# A nanobody against a bacterial helix-turn-helix regulator

The target, a bacterial helix-turn-helix transcriptional regulator: METFGQKIKRLRKAKKMTQSELAESVGVDFTYISKIENGKSLRTPAESTIRKLAMFLETDAEELILLAKKVPQNFQETIVDDKLAVDFLRIFPKLNETQRGIVEKIIEQAEKSS

The starting nanobody: QVQLQESGGGLVQAGGSLRLSCAASGTTVRINIDGWYRQAPGKERELVASIRSDGLTFYADSVKGRFTISRDNAKNTVYLQMNSLKPEDTAVYYCAVYIRRGGRYGALKAYWGQGTQVTVSS

Computed backbone of the complex, before any changes:
């Protein structure tokens, strides 16, 4: 699985943008993109910075935030206020293949009802 | 060549509203991303709002709830509606458009406007 920095680099190169061009678009210092891509940043970028990166790299913001080891603000709001969501997260790593199949069906059905 | 015409800036009292426009000409290809940036004296340029061709938007925290970005594809124009303006919003506002050159696999290139002054007096 690629790291956050590796994904940023891959997507930037696919868009044929320089690090400076991406930095300008996002509004960060030109060396900041290099530090992120090479894993040399001392701190994970703020959610707002990651959302700007997702904008210009034309990718999904929530997936990119999760890859950066952060929980998107809208997901946090769901988790904090719902005991069922918290309980489900606790047991999710323990689900067997059959139980995972049931969850997949629930998700598919919920998406169809929307 | 892609040419951007910004308009709608000016002087306004705090609490007032302005609508910035950026019309793109010189291209028949669809714009992939539109953005509004601003730069106040002595400060670095910051992204204020952007809109992607699929409808995804971004707003800086400082303007969320007060500013709205929108796009009229028929006029090839992006707008920034600025409500409840504050003196801190005083800056030169720049339009940027991002266009993929050379087909779907081509480079995404940015084109920048000349800037329009927005001044909010207390």

The site spans target residues K15 to S25 and S48 to A61, where nonpolar M55 and F56 lie among lysines and glutamates. All structures and binding effects here are computed, and none has been measured.

Swaps are always in the nanobody, which is numbered sequentially rather than by an antibody scheme. Each variant is made from, and compared with, the best design so far, called the reference. The starting nanobody has no reliable pose, so its contacts are unknown.

## The three CDR loops

What does R100L do, trading a positive charge in CDR3 for a nonpolar side chain?

Result: Predicted affinity is lower, and the start remains the reference. There is no dependable pose to explain why.

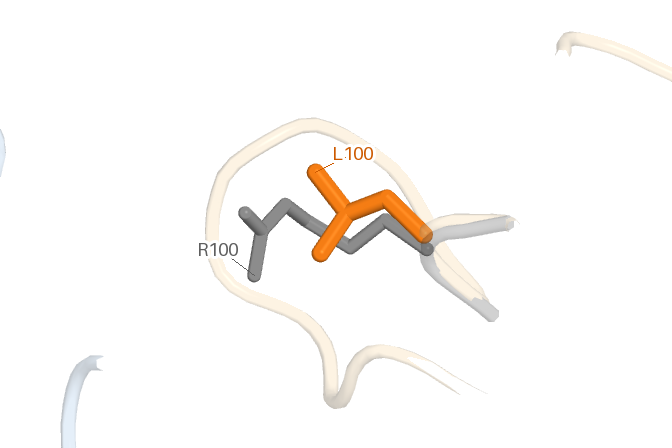
R100L is overlaid with the old side chain gray and the new one orange; target residues, blue in close-ups, are too distant to draw. Only one of the repeated predictions is pictured each time, with dashes for its possible hydrogen bonds; the text counts only contacts that most of the models share.

What about I33L + R100Y + L108F, spread over CDR1 and CDR3?

Result: This is expected to be a weaker binder and is dropped. Its placement is uncertain, and no single swap can be blamed.

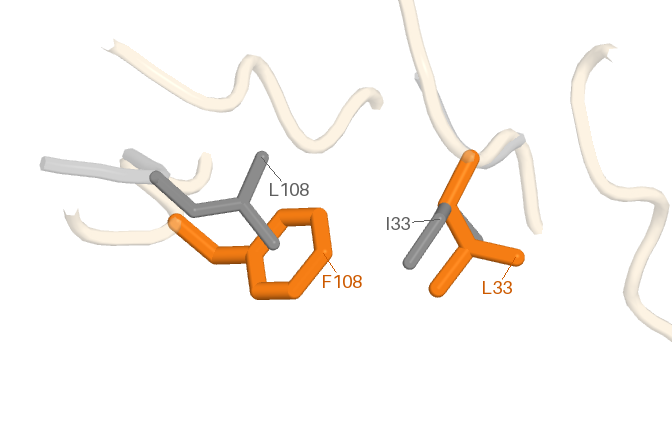
L108F and I33L are overlaid, with no target residue in range.

How does I33L + L56I + Y98W fare, with a conservative swap in each CDR?

Result: The set is predicted to be harmful and is not kept. The pose remains unresolved.

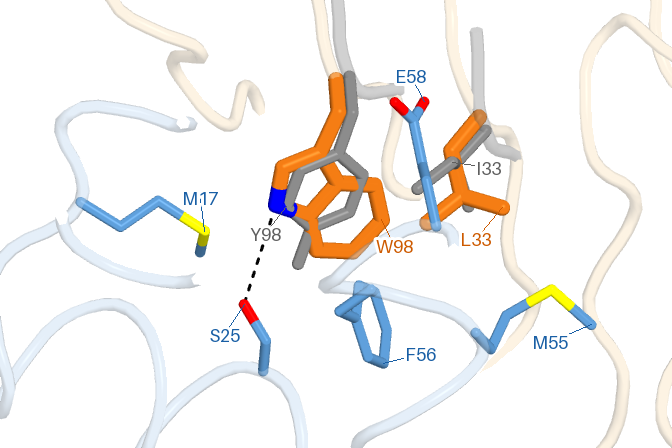
Y98W and I33L appear with target M17, S25, M55, F56 and E58.

What follows from N32D + L56R + G106S, which adds charges to CDR1 and CDR2 and a hydroxyl to CDR3?

Result: Predicted affinity is lower, with no trustworthy contacts to interpret. The reference stands.

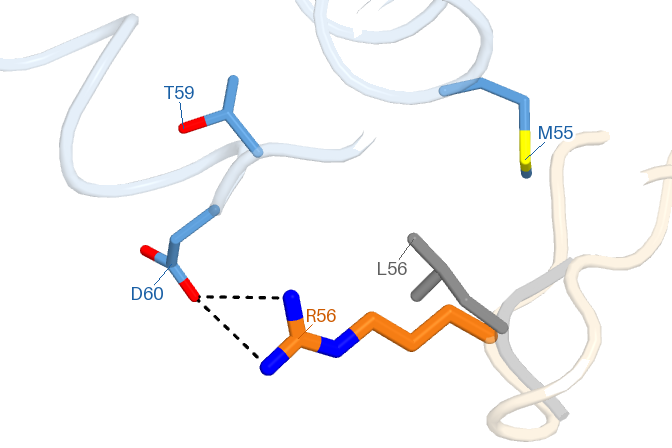
L56R appears with target M55, T59 and D60.

Does I33L + Y105F matter, reshaping a CDR1 side chain and removing a CDR3 hydroxyl?

Result: The pair is predicted to be harmless but no real help, and is left behind. The nanobody still has no settled position.

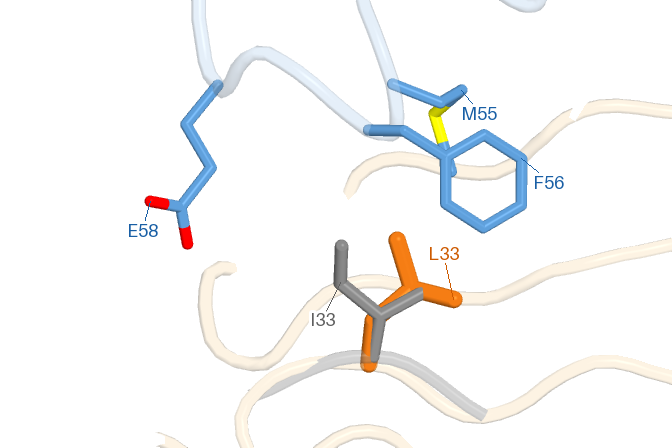
I33L appears with target M55, F56 and E58.

What about F58Y + Y105T, which adds a hydroxyl in CDR2 and removes a ring from CDR3?

Result: Predicted affinity is far higher, and this becomes the reference. A clear pose emerges, with Y58 against target K52 and a backbone hydrogen bond linking T105 to target K16. The smaller threonine may let CDR3 approach the target, though this variant cannot separate the swaps.

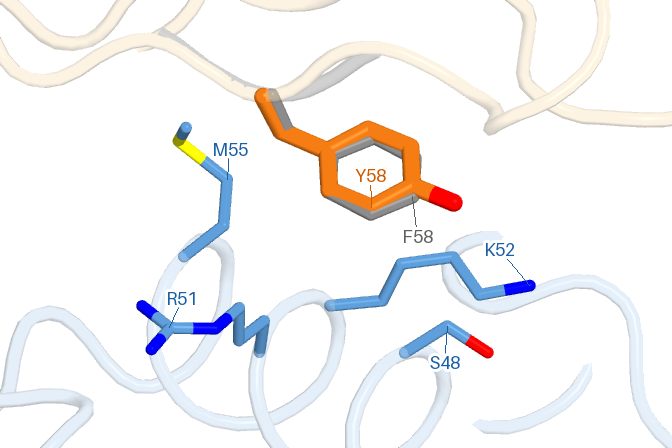
F58Y appears with target S48, R51, K52 and M55.

## Around target K15, K16 and M55

In CDR3, T105 bonds to target K16, and the L108 backbone hydrogen-bonds to that of target K15. What does T105W + L108F do?

Result: The variant is expected to be a much weaker binder and is discarded. It loses the defined pose, perhaps because added bulk keeps the backbones apart.

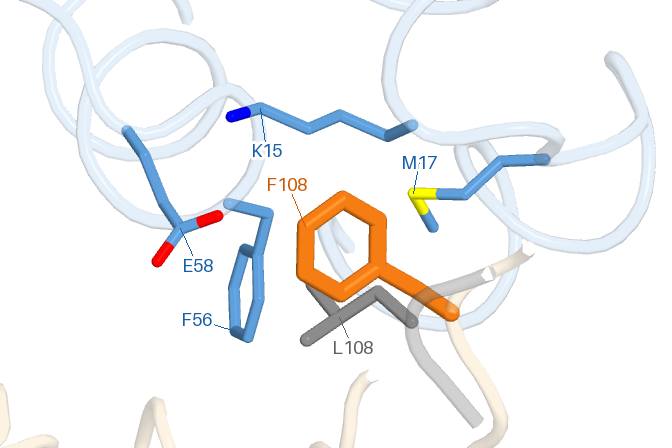
L108F is overlaid beside target K15, M17, F56 and E58.

L56 in CDR2 rests against target M55. What happens with L56R alone?

Result: The swap is predicted to be very harmful, so leucine stays. The pose becomes uncertain. A charged group probably suits the methionine poorly, and target R51 and K52 may repel it.

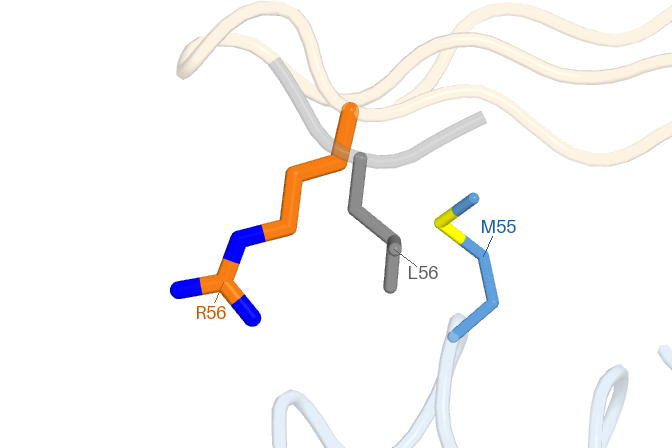
L56R appears with target M55.

A107 in CDR3 lies against target K16. How does A107W fare?

Result: Predicted affinity is far lower, and the reference is unchanged. No reliable pose remains, suggesting that tryptophan is too large to fit beside the loop's backbone hydrogen bonds.

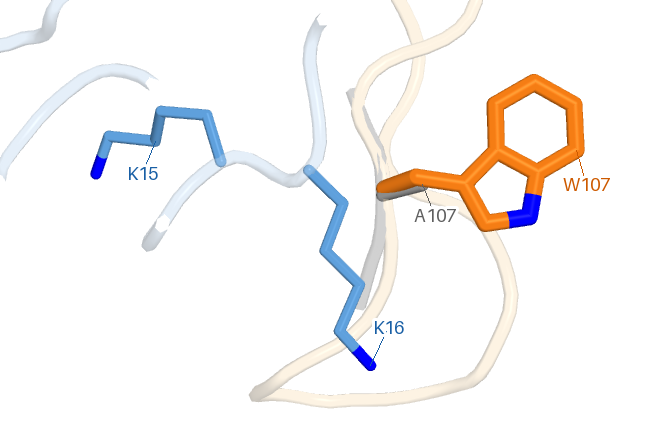
A107W appears with target K15 and K16.

I33 in CDR1 contacts target M55 and F56, while G106 in CDR3 only grazes target K15 and K16. What does I33S + G106Y do?

Result: This is expected to be a far weaker binder and is set aside. It cannot be placed with confidence. Serine may give up nonpolar packing, tyrosine may crowd the loop, or both.

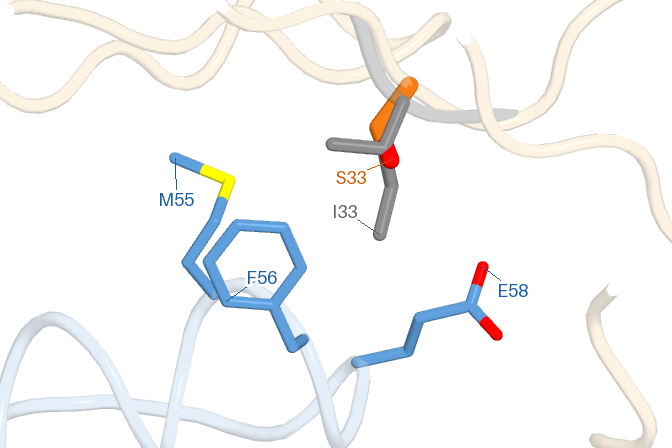
I33S is overlaid beside target M55, F56 and E58.

## CDR2 and the target helix bearing R51 and K52

Y58 leans on target K52, while T28 in CDR1 makes no lasting contact. What about T28S + Y58F?

Result: Predicted affinity is lower, so neither swap is kept. F58 still packs against target K52, and also R51, so the contacts do not explain the loss. Because the pose survives without Y58, Y105T probably did much to establish it.

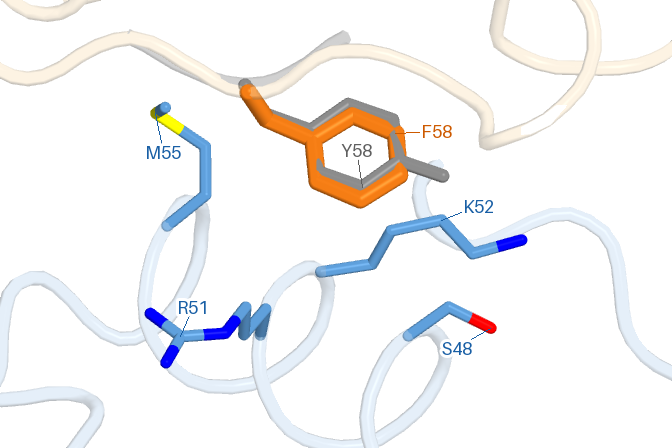
Y58F appears with target S48, R51, K52 and M55.

What does L56Y do, putting a ring where leucine meets target M55?

Result: The swap is predicted to be helpful and enters the reference. Y56 keeps the contact with target M55, reaches target A61 and hydrogen-bonds to the backbone of target R51. Unlike arginine, tyrosine seems to preserve the nonpolar packing while adding a polar anchor.

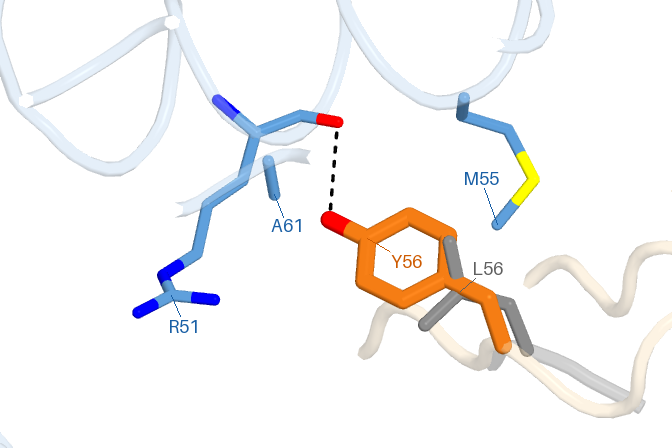
L56Y appears with target R51, M55 and A61.

## CDR3 and the target's charged residues

A107 touches target K16, and A110 has no consistent partner. How does A107P + A110R fare?

Result: The variant is expected to be a weaker binder and is not adopted. P107 stays against target K16, while R110 forms a salt bridge with target E24 and a hydrogen bond to target S25. These attractive-looking contacts leave the decline unexplained.

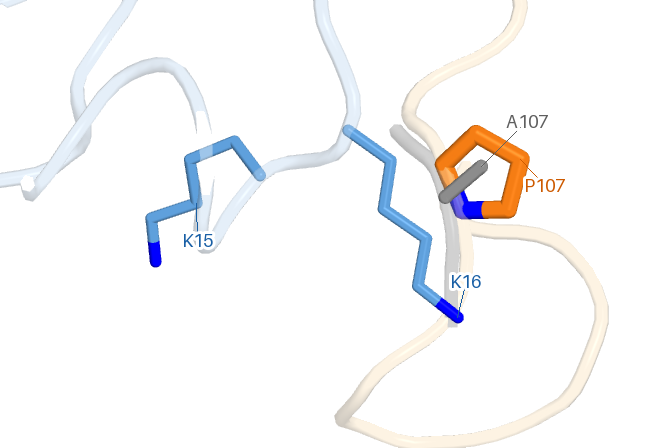
A107P appears with target K15 and K16.

N32 in CDR1 hydrogen-bonds to target E58. R100 forms a salt bridge with that glutamate but sits near the positive target K15, and A107 touches target K16. What does N32Q + R100Y + A107P do?

Result: Predicted affinity is higher, and all three swaps join the reference. Q32 only brushes target E58, while Y100 packs against it and hydrogen-bonds to both it and target K15. P107 keeps the contact with target K16. Nearby, L108 gains packing with target K15, and K109 a salt bridge with target E21.

Tyrosine may relieve the repulsion between like charges, and proline may stiffen the loop, but neither effect is isolated.

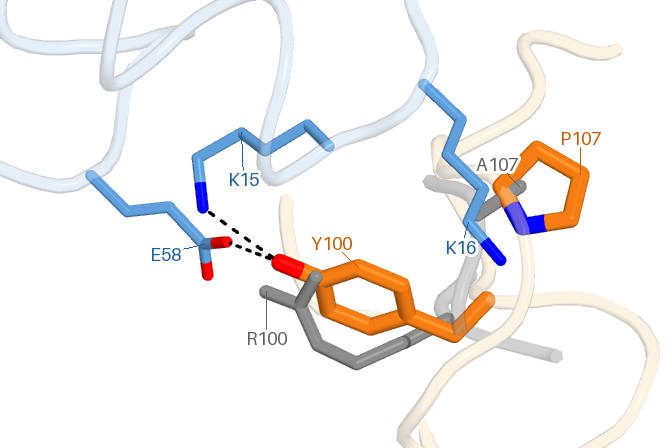
R100Y and A107P appear with target K15, K16 and E58.

## CDR2, CDR3 and the target's backbone

R52 in CDR2 hydrogen-bonds to the backbone of target A54, M55 and T59 and lies against target M55 and E58. Y100 bridges target K15 and E58, and L108 holds target K15. What follows from R52Y + Y100I + L108W?

Result: The set is predicted to be very harmful, and the reference stands. The pose is no longer dependable. Tyrosine probably cannot reproduce arginine's spread of hydrogen bonds, but the lost hydroxyl at 100 and the bulk at 108 could also matter.

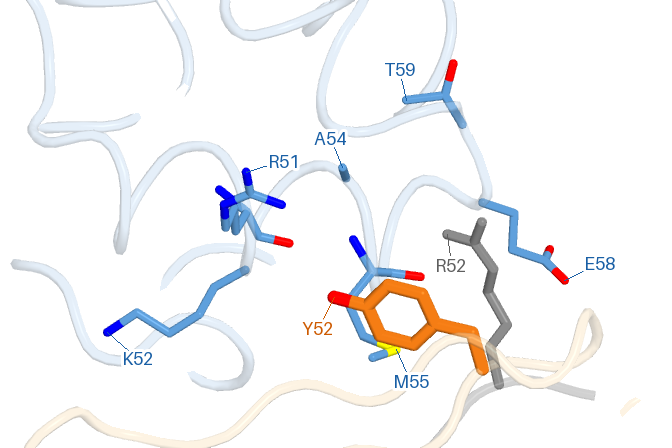
R52Y is overlaid beside target R51, K52, A54, M55, E58 and T59.

R52 and Y56 both touch target M55 and bond to the backbone around it, while T105 bonds to target K16. What about R52L + Y56Q + T105F?

Result: Predicted affinity is far lower, and the swaps are dropped. No clear pose is found. Leucine's side chain cannot hydrogen-bond, glutamine lacks a ring for packing, and phenylalanine returns bulk to 105; any of these may contribute.

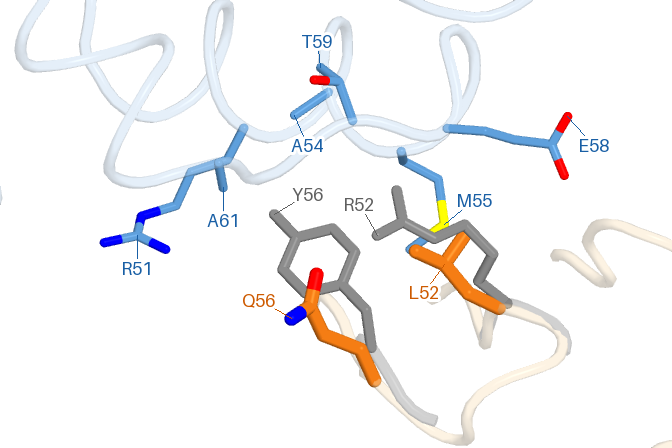
R52L and Y56Q are overlaid beside target R51, A54, M55, E58, T59 and A61.

## The whole interface

The best design carries N32Q + L56Y + F58Y + R100Y + Y105T + A107P. It has a confidently modelled interface and is expected to be a far stronger binder than the start.

Its sequence: QVQLQESGGGLVQAGGSLRLSCAASGTTVRIQIDGWYRQAPGKERELVASIRSDGYTYYADSVKGRFTISRDNAKNTVYLQMNSLKPEDTAVYYCAVYIYRGGRTGPLKAYWGQGTQVTVSS

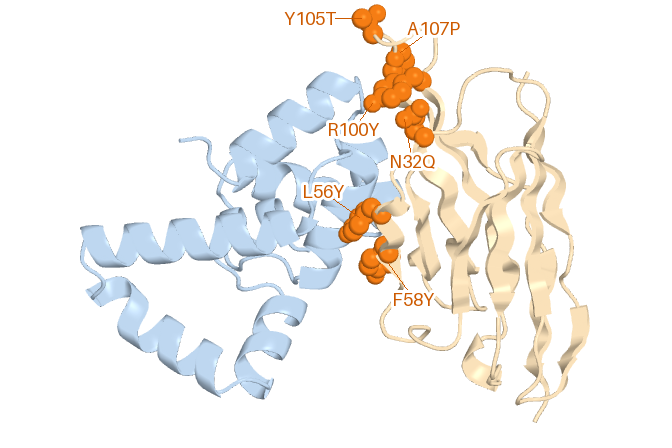
The final complex shows the target in pale blue and the nanobody in pale orange, with changed side chains as orange spheres.

The predictions favor nonpolar and aromatic cover over target M55 and F56, supplied by nanobody I33, L47, Y56 and Y98. Tyrosine at 56 has the most direct support, since it is predicted to help as a lone swap. Nearby, they favor keeping R52 to bond with the target backbone and Y58 against target K52.

Along target K15 and K16, they favor a compact CDR3 that makes backbone hydrogen bonds, with threonine at 105, alanine or proline at 107 and leucine at 108. Neutral Y100 appears to suit the gap between oppositely charged target K15 and E58. Nanobody K109 and R45 pair with target E21 and E24 respectively, though no variant tests them.

The predictions argue against arginine at 56 and tryptophan at 107. Less directly, because those swaps come in groups, they also argue against replacing R52, making 33 small and polar, or placing aromatic rings at 105, 106 or 108.